Mutational analysis of a nanobody against a DUF3052 domain-containing protein

The nanobody covers a surface formed by two helical stretches, the loops that follow them and part of a neighboring sheet, on a DUF3052 domain-containing protein from Bacillales. Every structure and every change in binding described here is a computed prediction, not a measurement.

Target sequence: MDELLKKLRYKQGPAILLNAPEGYQSLIEEADNENDKMEFLLMFANNSEEVKTWFPKALSVLKEDGIFWIAFPKKSSKVKTDINRDTLFKLVQELSDFRAVSNVSLDEKWSALRFRHQDLVKSKK

Starting nanobody: QVQLVESGGGLVQAGGSLRLSCAASGRTLSKVAMGWFRQAPGKERDIVAAIYPKNDATYYADSVKGRFTISRDNAKNTVYLQMNSLKPEDTAVYYCNALFYLPRLYGPPVSWGQGTQVTVSS

Residues are numbered sequentially along each chain, not by an antibody scheme. At the outset, the nanobody's CDR2 lies against target Phe55, Pro56 and Leu95, while CDR3 runs from Leu59 past Glu64 to His117 and Leu120. Each mutant is compared with the parent sequence, meaning the best design up to that point.

The first mutation, Arg104→Ser, replaces a CDR3 residue that forms a salt bridge with target Glu64. Following this change, predicted binding is enhanced, and the serine is retained. It hydrogen-bonds to Glu64 through both backbone and side chain, which may hold the loop more precisely than a long, flexible arginine does.

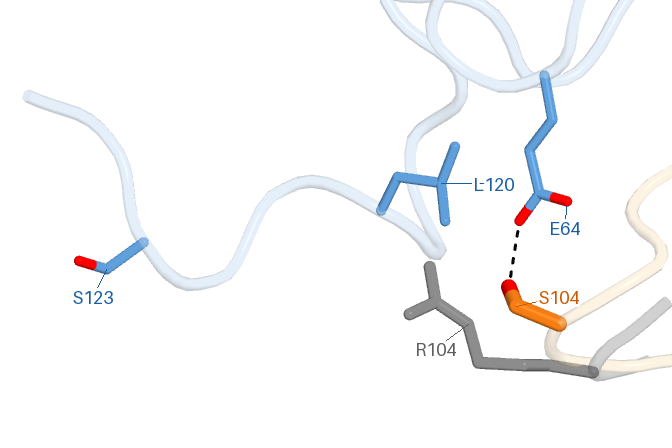
Arg104→Ser beside target Glu64 and Leu120, with the old side chain gray, the new one orange and target residues blue. Only one of the repeated predictions is pictured each time, with dashes for its possible hydrogen bonds; only those that persist from model to model count as bonds in the text.

In CDR2, Tyr59 rests against target Lys52, Thr53 and Pro56. Tyr59→Gln strengthens modelled binding and joins the parent sequence. Glutamine keeps the contacts with Lys52 and Pro56, while nanobody Ala50 now reaches Pro56 and framework Glu44 touches target Glu34. The slimmer side chain may let the nanobody settle closer to the helix.

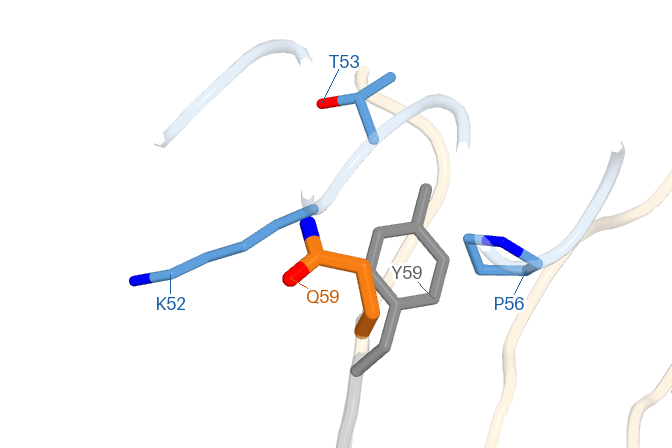
Tyr59→Gln with target Lys52, Thr53 and Pro56.

Pro108, in CDR3, makes no persistent contact with the target. When Pro108→Glu is introduced, predicted binding is essentially unchanged, and the proline stays. Glutamate finds no partner either, and nanobody Lys54 loses its packing against target Ser96 at no evident cost.

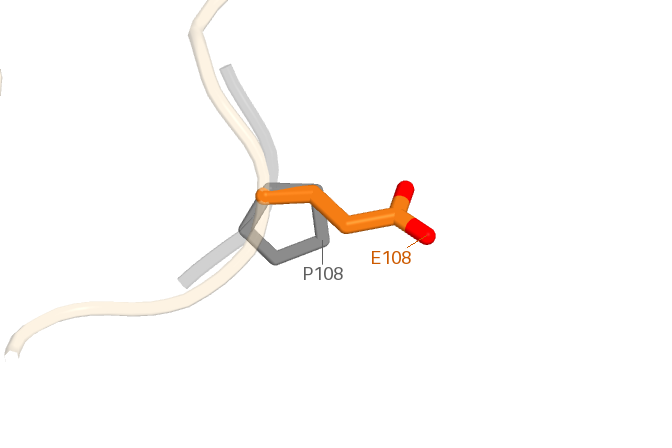
Pro108→Glu, with no target residue near enough to be drawn.

Leu102, also in CDR3, lies against target Glu64, His117 and Leu120. Leu102→Asn produces a large loss in computed binding and is discarded. The mutant cannot be placed on the target with confidence, so its contacts are unknown. A polar amide plausibly makes a poor substitute for leucine on this partly hydrophobic patch.

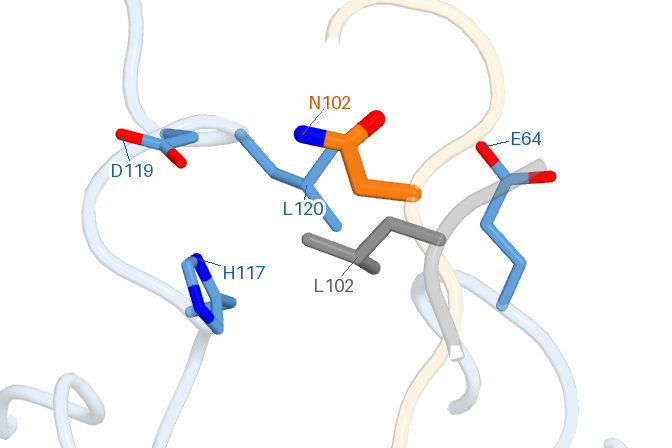
Leu102→Asn with target Glu64, His117, Asp119 and Leu120.

Leu102→Ile exchanges the same leucine for its isomer. Predicted binding is about the same, so the parent sequence stands. Isoleucine touches the same target residues, although nanobody Phe100 loses contact with target Leu59. The site apparently tolerates either aliphatic shape.

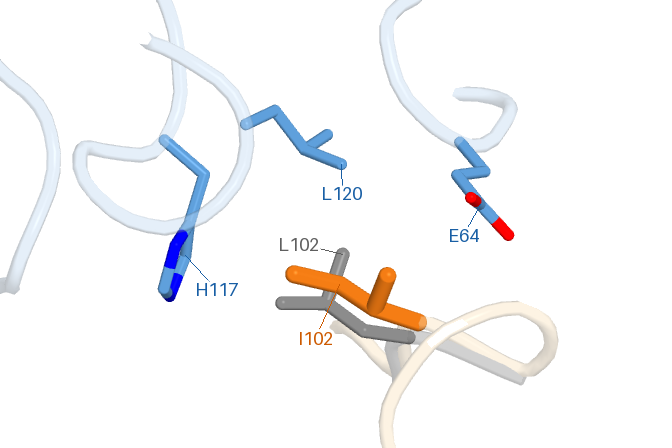
Leu102→Ile with target Glu64, His117 and Leu120.

Leu102→Pro places a ring at this position between target Glu64, His117 and Leu120. The mutation strengthens predicted binding and is carried forward. Proline touches only Glu64, and nanobody Phe100 again leaves Leu59, but nanobody Leu105 gains a contact with His117. Since proline itself covers less of the target, the benefit may come from stiffening CDR3 in a suitable conformation.

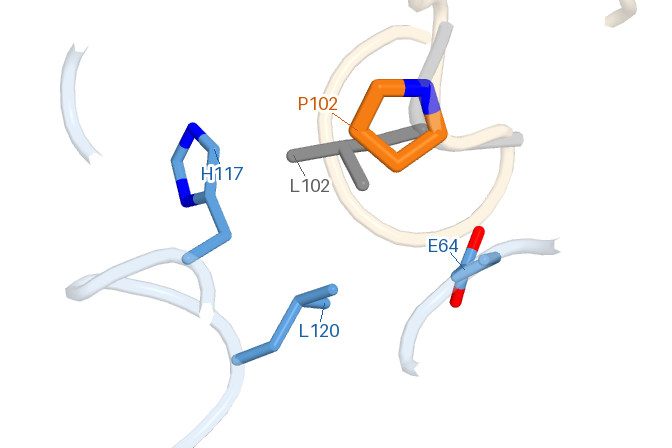
Leu102→Pro with target Glu64, His117 and Leu120.

Lys54 in CDR2 forms a salt bridge with target Asp97, lies against Ser96 and hydrogen-bonds to the backbone of Gln93 and Ser96. With Lys54→Leu, modelled binding is weakened, and the lysine is kept. Leucine merely touches target Glu94. The end of a helix exposes backbone carbonyls, and these, with the adjacent aspartate, probably call for a positively charged hydrogen-bond donor.

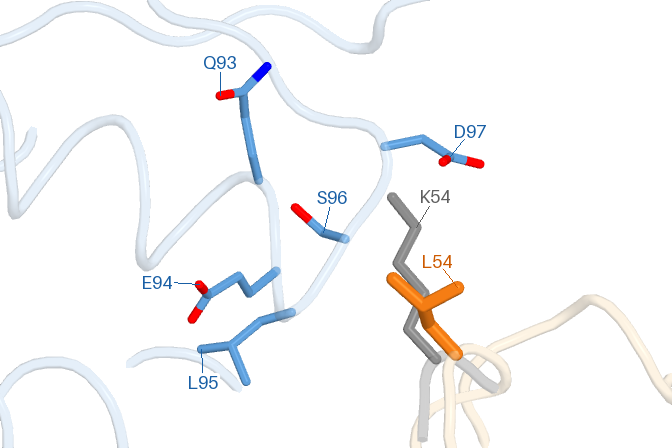
Lys54→Leu with target residues Gln93 through Asp97.

The neighboring CDR2 residue, Pro53, has no stable contact with the target. Pro53→Ser produces a gain in predicted binding and enters the parent sequence. Serine makes no contact either, but nanobody Asn55 acquires a hydrogen bond to the backbone of target Glu94. The effect is presumably indirect, with removal of the proline letting the loop adjust.

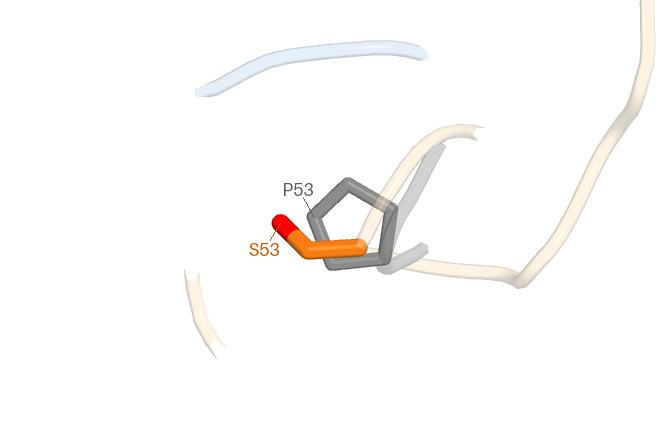
Pro53→Ser, with no target residue close enough to be shown.

Tyr52 of CDR2 now sits against target Phe55 and Leu95. Following Tyr52→Thr, computed binding is sharply reduced, and the mutant is set aside. Threonine touches Leu95 but not Phe55, and nanobody Gln59 loses a contact it makes with target Thr53 in the parent sequence. A large ring seems necessary to span this hydrophobic patch.

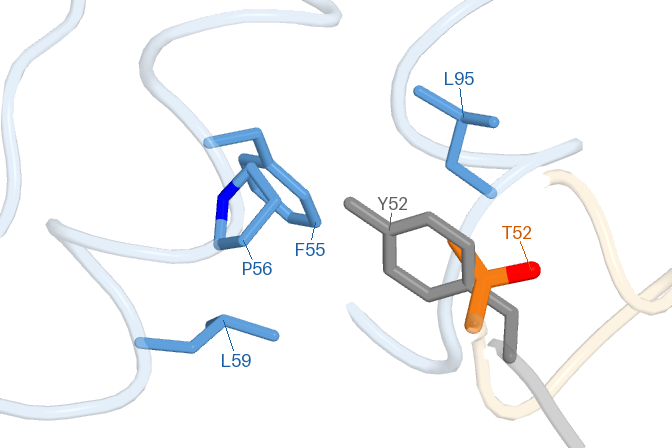
Tyr52→Thr with target Phe55, Pro56, Leu59 and Leu95.

Pro102→Tyr alters the CDR3 residue whose only partner is target Glu64. It greatly weakens predicted binding, and proline remains. Tyrosine reaches His117 and Leu120 as well as Glu64, yet nanobody Phe100 loses target Leu62 and Glu64, and the salt bridge from nanobody Lys54 to Asp97 disappears. The bulky ring probably makes its own contacts at the expense of its neighbors' fit.

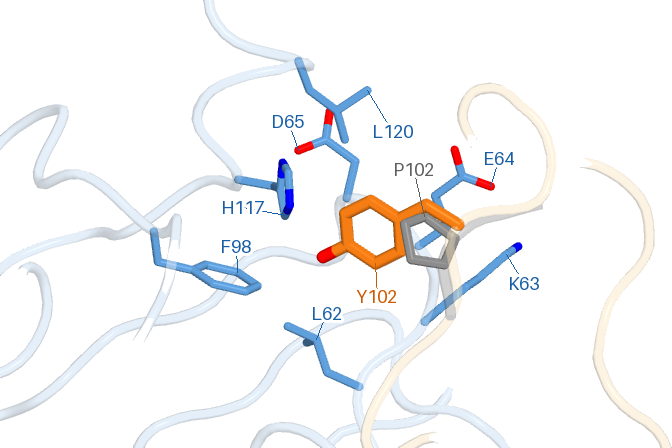
Pro102→Tyr among target Leu62, Glu64, Phe98, His117 and Leu120.

Gln59→Tyr returns the original residue to a CDR2 position that now touches target Lys52, Thr53 and Pro56. In this background, modelled binding is weakened, so glutamine is retained. Tyrosine has the same partners, but the framework gives up contacts from Glu44 to target Glu34 and from Ile47 to Pro56, along with a salt bridge from Asp46 to Lys57. This supports the inference that the ring holds the framework away from the target.

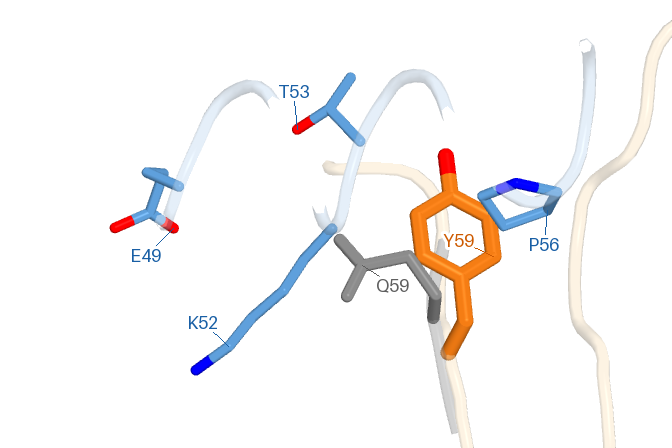
Gln59→Tyr with target Glu49, Lys52, Thr53 and Pro56.

Leu105 in CDR3 nestles against target His117, Asp119 and Leu120. Leu105→Phe produces a large loss in predicted binding and is not adopted. Phenylalanine holds no lasting contact, and nanobody Pro102 and Ser104 both disengage from Glu64, while Pro102 and Pro103 pick up His117 and Leu120, respectively. The ring appears not to fit, shifting the loop.

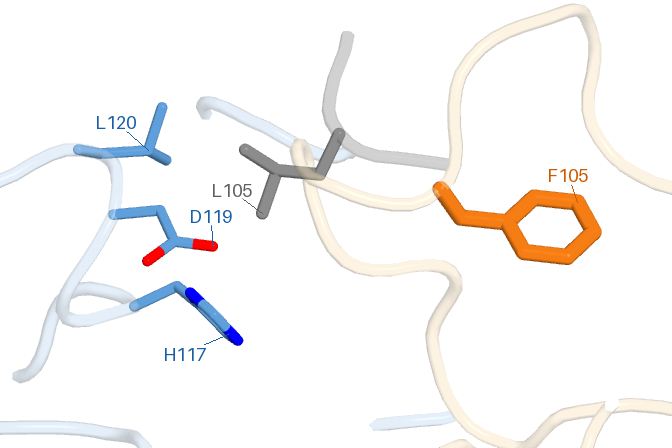
Leu105→Phe with target His117, Asp119 and Leu120.

Ser104→Ile replaces the CDR3 serine that hydrogen-bonds to target Glu64 through both backbone and side chain. Computed binding is reduced, and serine stays. Isoleucine keeps the backbone bond and leans on Glu64, but nonpolar contact with a carboxylate is probably a poor exchange for the hydroxyl's hydrogen bond.

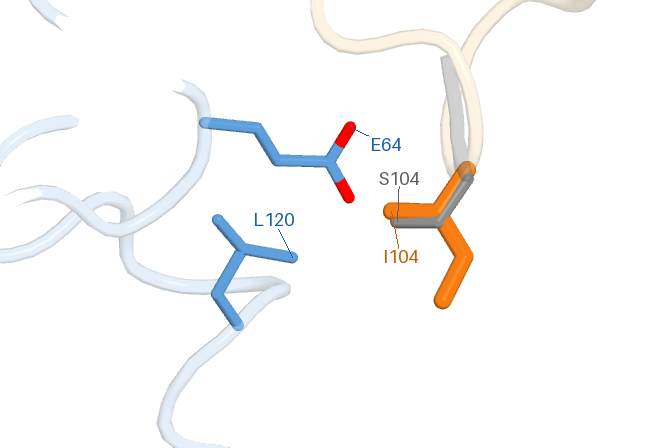
Ser104→Ile with target Glu64 and Leu120.

Pro102→His puts an imidazole where the proline meets target Glu64. It weakens predicted binding severely, leaving the parent sequence in place. Histidine hydrogen-bonds to Glu64 and touches His117 and Leu120, but nanobody Phe100 loses Leu62 and Glu64, and nanobody Asn55 loses its bond to Glu94. As with tyrosine, an aromatic ring here seems to dislodge Phe100.

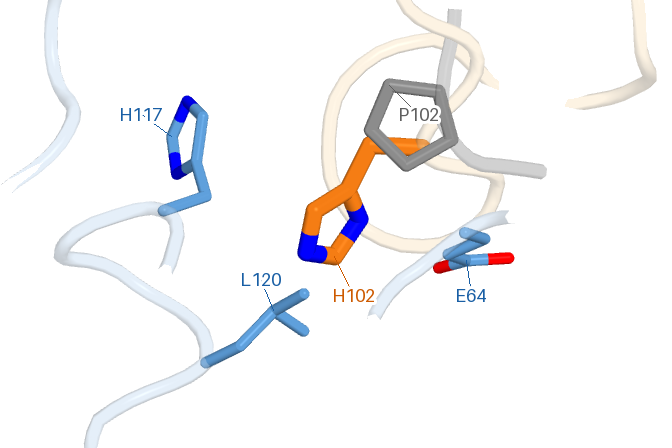
Pro102→His with target Glu64, His117 and Leu120.

Tyr52→Asp puts a carboxylate in place of the CDR2 ring that contacts target Phe55 and Leu95. Modelled binding is much weakened, and tyrosine is kept. No reliable binding arrangement emerges, so new contacts cannot be assigned. A short, charged side chain is likely to suit this hydrophobic patch poorly.

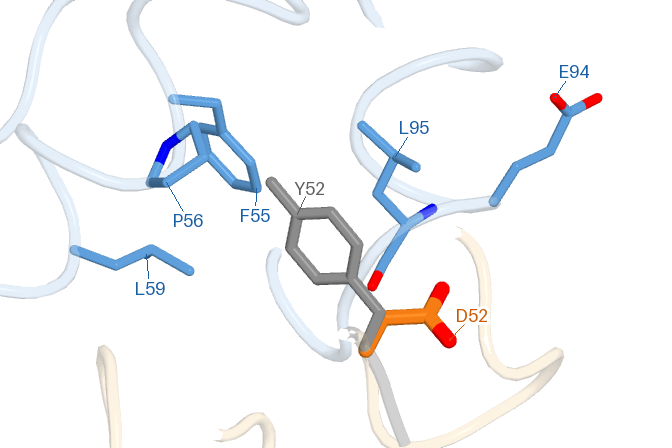
Tyr52→Asp laid onto the pose of the parent sequence, with target Phe55, Pro56, Leu59, Glu94 and Leu95.

The best design overall carries Pro53→Ser/Tyr59→Gln/Leu102→Pro/Arg104→Ser. It is predicted to bind far better than the starting nanobody, and its interface is modelled with confidence.

Final nanobody: QVQLVESGGGLVQAGGSLRLSCAASGRTLSKVAMGWFRQAPGKERDIVAAIYSKNDATQYADSVKGRFTISRDNAKNTVYLQMNSLKPEDTAVYYCNALFYPPSLYGPPVSWGQGTQVTVSS

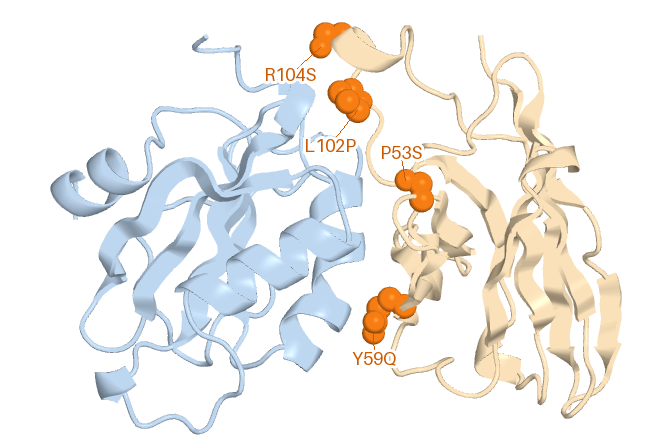
The final complex, with the target pale blue, the nanobody pale orange and the side chains that differ from the start as orange spheres.

In CDR2, the predictions favor a large aromatic residue, tyrosine, at position 52 against target Phe55 and Leu95, and lysine at 54 for Asp97 and the nearby backbone carbonyls. They prefer serine to proline at 53 and glutamine to tyrosine at 59, apparently because of the contacts these allow elsewhere. Nanobody Leu99 and Phe100, which cover target Pro56, Leu59, Leu62 and Phe98, and the framework salt bridges from Asp46 and Lys65 to target Lys57 and Glu49, also contribute contacts but remain untested.

In CDR3, the predictions favor a compact nonpolar residue at 102, proline above all, a small hydrogen-bond donor at 104 facing target Glu64, and leucine at 105 against His117, Asp119 and Leu120. They argue against aromatic rings at 102 or 105, asparagine at 102, short polar or charged residues at 52, and aliphatic replacements at 54 or 104.